Tuning a Nanobody Against Pyridoxamine 5'-Phosphate Oxidase

An arginine on a strand of pyridoxamine 5'-phosphate oxidase, from Actinomycetes, offers a binder both a positive charge and a long flank to lie against. Other arginines and several aromatic rings share this site, and our binder is a nanobody. All structures and binding outcomes here are computed, and none is measured.

Target sequence: MSATTSVELTKAERELLARPLHAILTVAPLPGRRPTPRPVWFEHQPDGSVEIITFARAGRVRRIREDPWAAVLVAAPPGEPEHWVSLEGPASIETDGVADVWRRIAGRYWDLGDPEKRATVEGFLEAEDPVRIVVRPAKVARGG

Starting nanobody: EVQLVESGGGLVQAGGSLRLSCVASGISVSTNDMAWYRQPPGNERDWVATIFDLILGYADSVKGRFTVSRDNAKNTLYLQMNSLEPEDTATYYCWDYDEEIWGQGTLVTVSS

The two are predicted to dock like this:
């Protein structure tokens, strides 16, 4: 069975996802806990997947390993017409290609020509075991 | 069994600096979403700063002056406070969003 079901996005939705907005990430909670949405940096890929970089020891990584699902919501900022997209589906933790994905994602949000920001971005790679969260959307919700 | 213990508070003149520490036990500061709050005398607790991986949030009143960070080896959350003002006088608390636990607080007094 394919890990990715084809989800159709409009041009406006793809444009929204291409902007360096924060995505709101939700993962399945641990047993006895409630879900906790969190802002993250992300990149929506041409193949429809969503990439997020975090520490391997982060609680959200454990939760994905135990229940491999995630939802990502992106909404237009206040002052623009209401427009949002929520993508959800299977999620996996992957350890290859982390540095290239991280640098690409960071460059979406920060000017890496700034030496302090570049040093922070490179220092994150030297932190313990950064990993990729890869979400492969199977369902879309939308509004606005 | 989960405990958060703040320290580093004290009396400081306006314009000075302090670094607060929050030592955790029973949880890991590197895996949990953490924050600093403060309670000015006679007031409610106000949010100061939050740390989720590299996503940092700061209250407008402290932006550019305060920095939250953590040291995983010491299981400690820090709040570096620079350019302190008398309005920063408060008891400062660390908070673990995942465990919903407060520390006991550390008092910071900023004199003019």

Numbering runs sequentially along each chain, not by an antibody scheme. Each variant mutates the baseline, the best nanobody so far, and is compared with it.

1. Problem: Phe52 in CDR2 rests on the target's Arg38 and Pro39. What does F52I do? Solution: The variant scores above the baseline and replaces it. Ile52 touches only Pro39, and the binder's Ser30 moves its hydrogen bond from Arg57 to Glu128. The smaller side chain may let the loops settle differently.

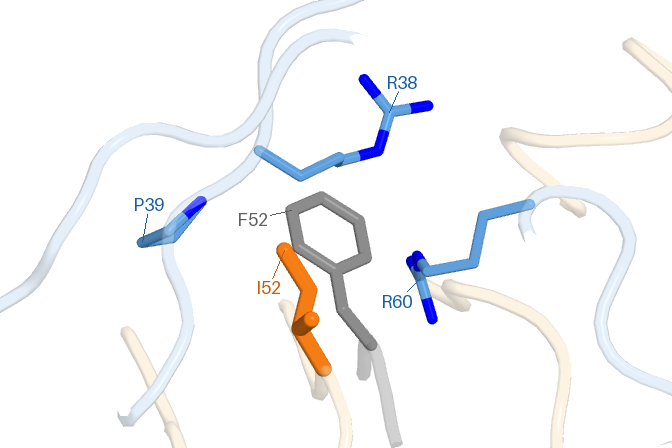
F52I near Arg38, Pro39 and Arg60, with the old side chain gray, the new one orange and target residues blue. Each close-up shows one of several predicted models, with close polar atoms joined by dashes; some don't hold up in repeat predictions, and the text doesn't count them.

2. Problem: Asp33 in CDR1 forms salt bridges with the target's Arg38 and Arg60, while Tyr97 in CDR3 grazes Arg38. How does D33P/Y97P fare? Solution: It scores below the baseline. Pro33 lies against Arg38, and Pro97 makes no lasting contact. Losing the charge is a plausible cost, though either proline could also strain the backbone.

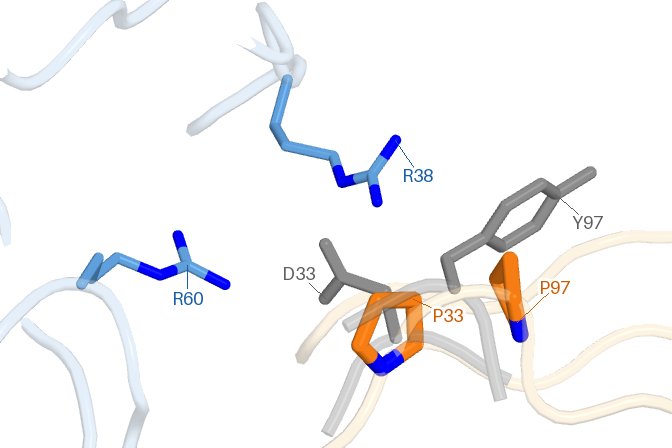
D33P/Y97P beside the target's Arg38 and Arg60.

3. Problem: In CDR2, Leu54 nestles among the target's Trp41, Trp102, Trp110, Thr120 and Phe124, and Ile55 meets His22, Pro39, Val40 and Trp41. What follows from L54M/I55H? Solution: The variant scores far below the baseline, with no reliable placement on the target. A polar histidine may suit this greasy surface poorly, but methionine could share the blame.

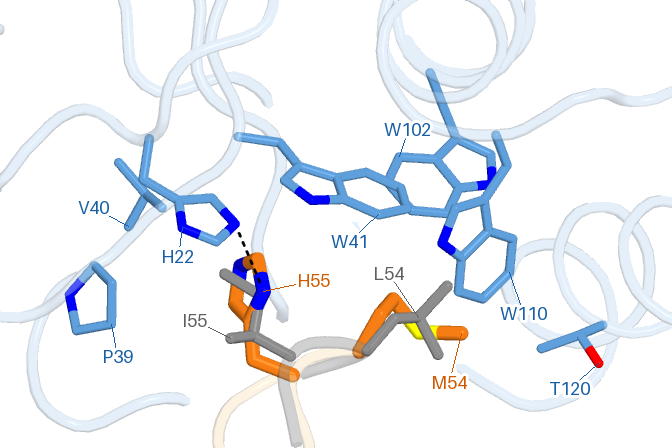
L54M/I55H with the target's His22, Pro39, Val40, Trp41, Trp102 and Trp110.

4. Problem: Ser30 in CDR1 hydrogen-bonds to the target's Glu128, and Ile55 covers the patch from His22 to Trp41. What about S30A/I55Y? Solution: This pair scores far below the baseline, and its position is uncertain. Tyrosine may be too bulky for the patch, although alanine also removes a hydrogen-bonding group.

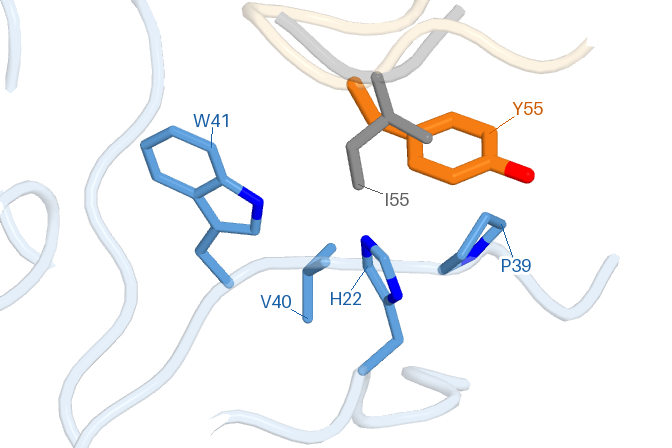
I55Y against the target's His22, Pro39, Val40 and Trp41.

5. Problem: Thr31 in CDR1 touches the target's Phe55, and Leu54 occupies the tryptophan-lined pocket. Where does T31Y/L54I land? Solution: It scores above the baseline and is carried forward. Tyr31 spans Phe55, Arg57 and Glu128 and hydrogen-bonds to Arg57, while Ile54 keeps leucine's partners and adds Val121. The binder's Asn32 gains a hydrogen bond to the Gly59 backbone as Ser30 loses its own. Broader packing probably helps, but neither mutation can claim sole credit.

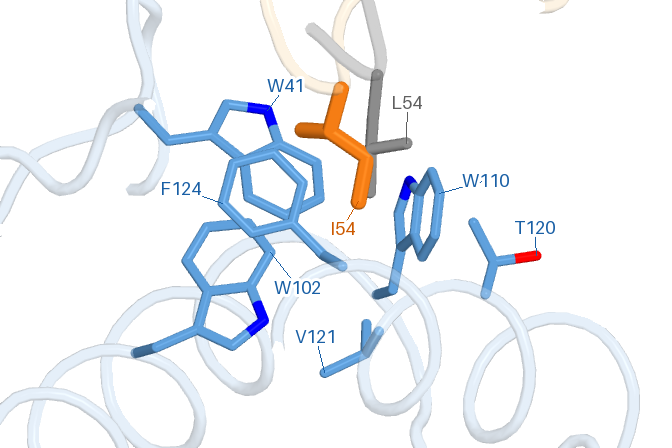
L54I among the target's Trp41, Trp102, Trp110, Thr120, Val121 and Phe124.

6. Problem: Asp33 pairs with the target's Arg38 and Arg60, and Ile54 fills the aromatic pocket. What is the effect of D33E/I54G? Solution: The variant scores far below the baseline and finds no dependable pose. Glycine would leave the pocket empty, and the longer glutamate may misplace its charge.

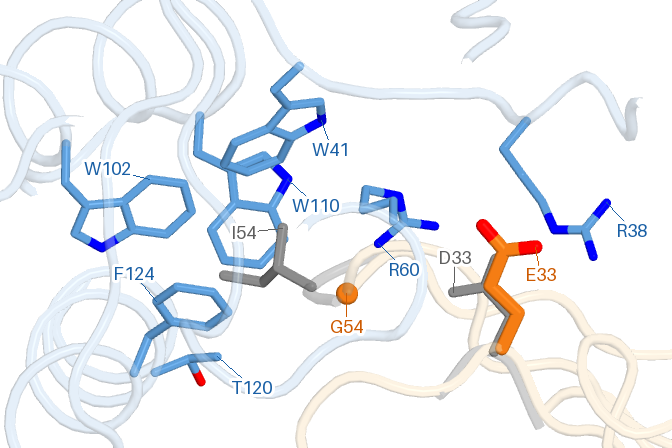
D33E/I54G laid onto the earlier design's pose, near the target's Arg38, Arg60, Trp41 and Trp102.

7. Problem: Tyr31 lies across the target's Phe55, Arg57 and Glu128. Asp53 in CDR2 hydrogen-bonds to the target's Thr54, pairs with Arg60 and touches Phe55 and Phe124. How does Y31L/D53L compare? Solution: It scores far below the baseline. Leu31 loses Glu128 and the hydrogen bond to Arg57, while Leu53 retains only the phenylalanines. The binder's Asn32 also loses its bond to Gly59. Nonpolar contact apparently cannot replace this polar network.

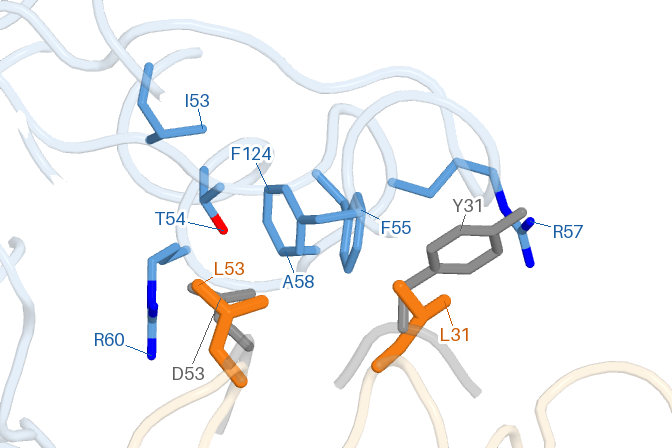
Y31L/D53L near the target's Thr54, Phe55, Arg57, Arg60 and Phe124.

8. Problem: Tyr31 both leans on the target's Arg57 and hydrogen-bonds to it. What happens with Y31D? Solution: This single mutation scores far below the baseline. Asp31 gains a salt bridge with Arg57 and a backbone hydrogen bond with Gly59, but abandons Phe55 and Glu128, and the binder's Asn32 lets go of Gly59. The ring's coverage seems worth more than an ion pair, and Glu128 may repel the new acid.

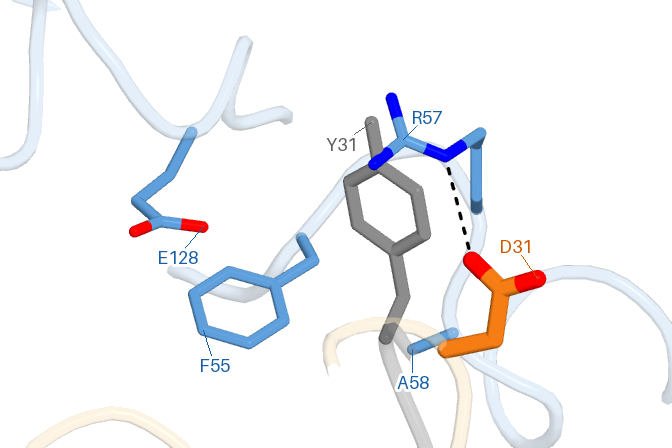
Y31D with the target's Phe55, Arg57, Ala58 and Glu128.

9. Problem: Tyr31 has its ring on the target's Phe55, Arg57 and Glu128, and Tyr97 now rests on Arg38. What comes of Y31F/Y97L? Solution: Scoring above the baseline, this variant takes its place. Phe31 keeps the same neighbours without the hydroxyl's bond. Leu97 stays against Arg38 and adds a backbone hydrogen bond to it, while the binder's Glu99 loses a salt bridge with Arg62. The hydroxyl looks dispensable, though the gain could come from either mutation.

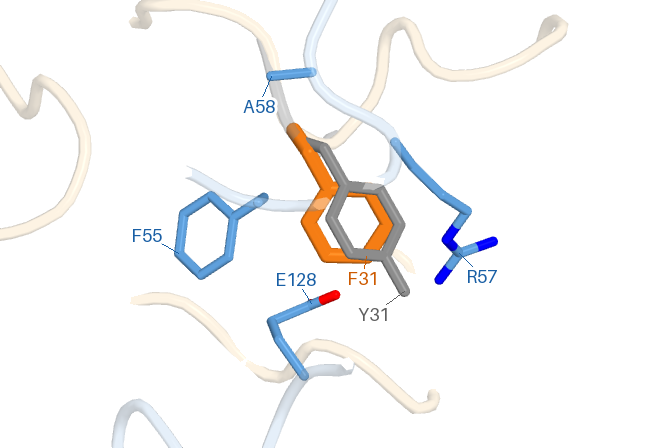
Y31F beside the target's Phe55, Arg57, Ala58 and Glu128.

10. Problem: Asp53 engages the target's Thr54 and Arg60, and Leu97 lies along Arg38. How does D53W/L97K do? Solution: The variant scores far below the baseline, with no convincing docked position. Tryptophan may crowd a snug polar site, and lysine would bring like charge toward Arg38.

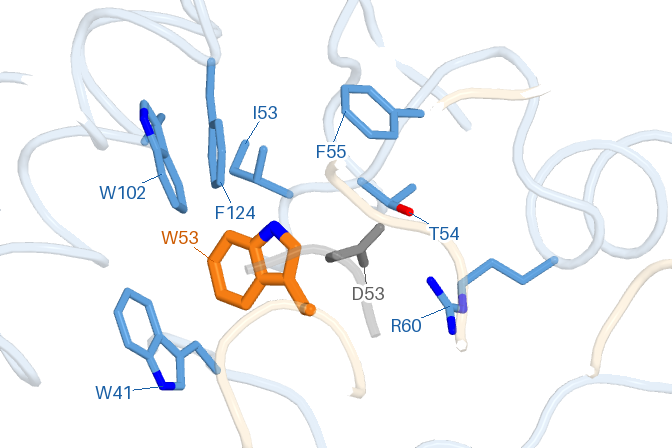
D53W near the target's Thr54, Phe55, Arg60 and Phe124.

11. Problem: Asp98 in CDR3 forms salt bridges with the target's Arg38 and Arg63, and its backbone hydrogen-bonds to Arg33. What does D98F change? Solution: It scores below the baseline. Phe98 keeps the backbone bond and settles against Gly59 and Arg63, but the salt bridges vanish. With no other mutation involved, this suggests that charge serves better than a ring here.

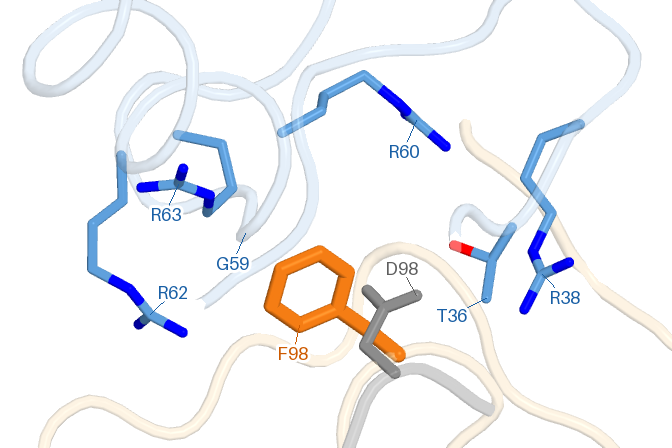
D98F among the target's Arg38, Gly59, Arg60 and Arg63.

12. Problem: Ile54 contacts the target's Trp41, Trp102, Trp110 and Thr120, while Ile55 sits on the patch around Pro39. What results from I54A/I55F? Solution: The pair scores far below the baseline and cannot be placed reliably. Alanine probably underfills the pocket, while phenylalanine may overfill the neighbouring patch.

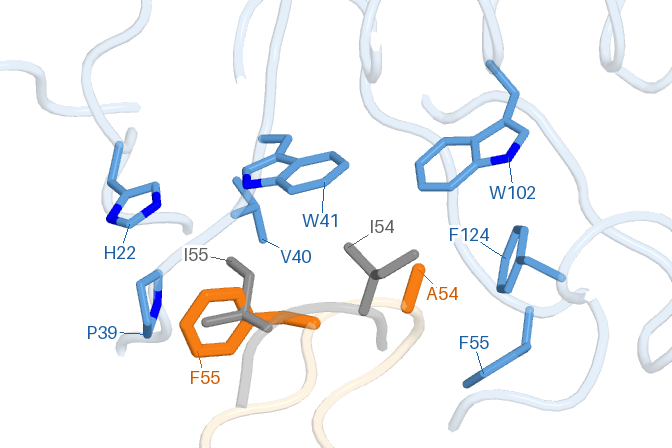
I54A/I55F with the target's His22, Pro39, Val40, Trp41 and Trp102.

13. Problem: Asp53 bonds to the target's Thr54 and Arg60, and Ile54 reaches past the tryptophans to Thr120. Where does D53L/I54V fall? Solution: It scores below the baseline. Leu53 touches the target's Phe55, Trp102 and Phe124 but forfeits the polar bonds, and Val54 keeps the tryptophans but misses Thr120. Either loss could account for the drop.

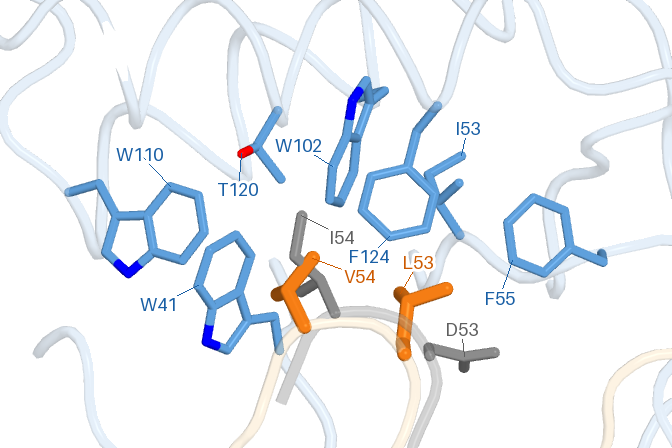
D53L/I54V near the target's Trp41, Phe55, Trp102, Trp110, Thr120 and Phe124.

14. Problem: Ser28 in CDR1 has no consistent contact with the target. What does S28N do? Solution: The variant scores about level with the baseline, which stays. Asn28 makes a backbone hydrogen bond to Arg62, while the binder's framework Asn72 stops leaning on Glu128. These peripheral changes may cancel or simply matter little.

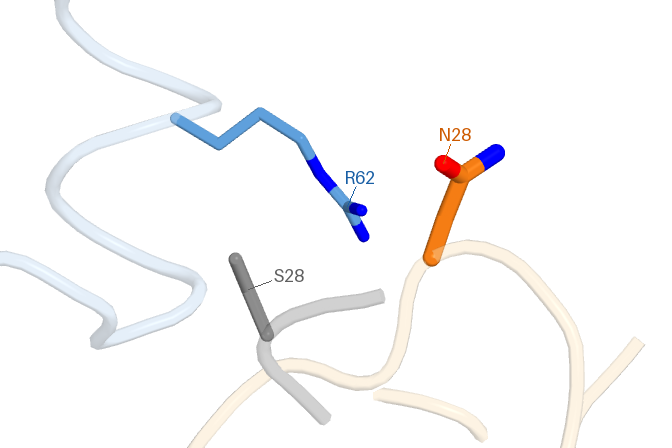
S28N near the target's Arg62, with the old binder laid onto the new pose.

15. Problem: Asp33 pairs with the target's Arg38 and Arg60, and Asp53 with Arg60 while bonding to Thr54. What is the outcome of D33E/D53E? Solution: It scores far below the baseline, without a trustworthy pose. Both charges survive, so side-chain length probably matters at one position or both.

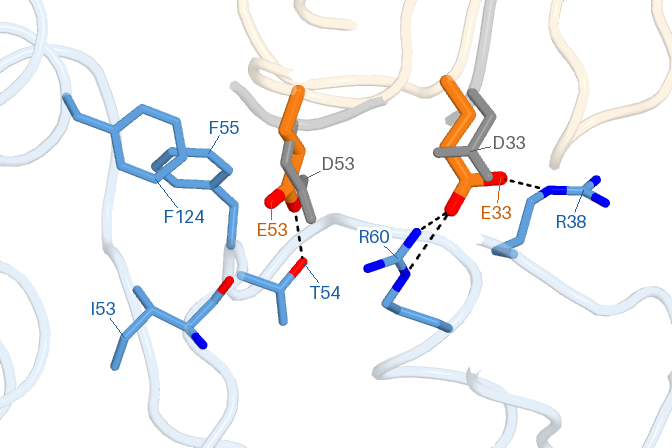
D33E/D53E with the target's Arg38, Thr54, Phe55 and Arg60.

16. Problem: Ile54 sits among the target's tryptophans, and Asp98 links Arg38 and Arg63. How does I54G/D98S turn out? Solution: This variant scores far below the baseline, and its placement is unresolved. Removing pocket filling and salt bridges together likely leaves too little to anchor it.

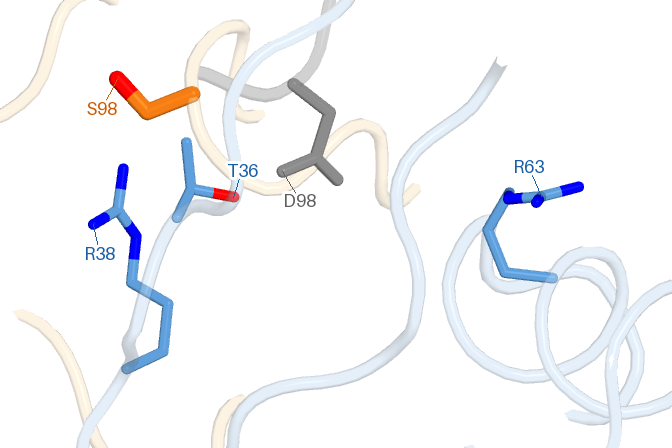
D98S near the target's Thr36, Arg38 and Arg63.

The best design is variant 9, carrying T31F/F52I/L54I/Y97L relative to the start. It scores far above the starting nanobody, and its predicted interface is moderately confident.

Final nanobody: EVQLVESGGGLVQAGGSLRLSCVASGISVSFNDMAWYRQPPGNERDWVATIIDIILGYADSVKGRFTVSRDNAKNTLYLQMNSLEPEDTATYYCWDLDEEIWGQGTLVTVSS

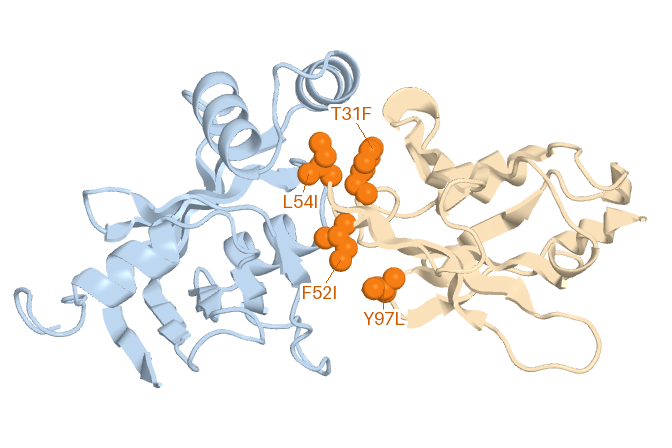
The final complex, with the target pale blue, the binder pale orange and side chains that differ from the start as orange spheres.

What does this target want? The predictions favor short acids at binder positions 33, 53 and 98, facing the target's Arg38, Arg60 and Arg63. They favor branched hydrophobic residues in CDR2: isoleucine at 52 over Pro39, at 54 in the tryptophan pocket and at 55 on the adjoining patch. Position 31 does best with an aromatic ring across the target's Phe55, Arg57 and Glu128, and leucine at 97 sits well along Arg38.

The predictions argue against an acid at 31 and a ring in place of the acid at 98. On evidence from paired mutations only, they also discourage shrinking position 54, putting rings at 55, placing proline or lysine at 97, and lengthening or neutralizing the aspartates at 33 and 53.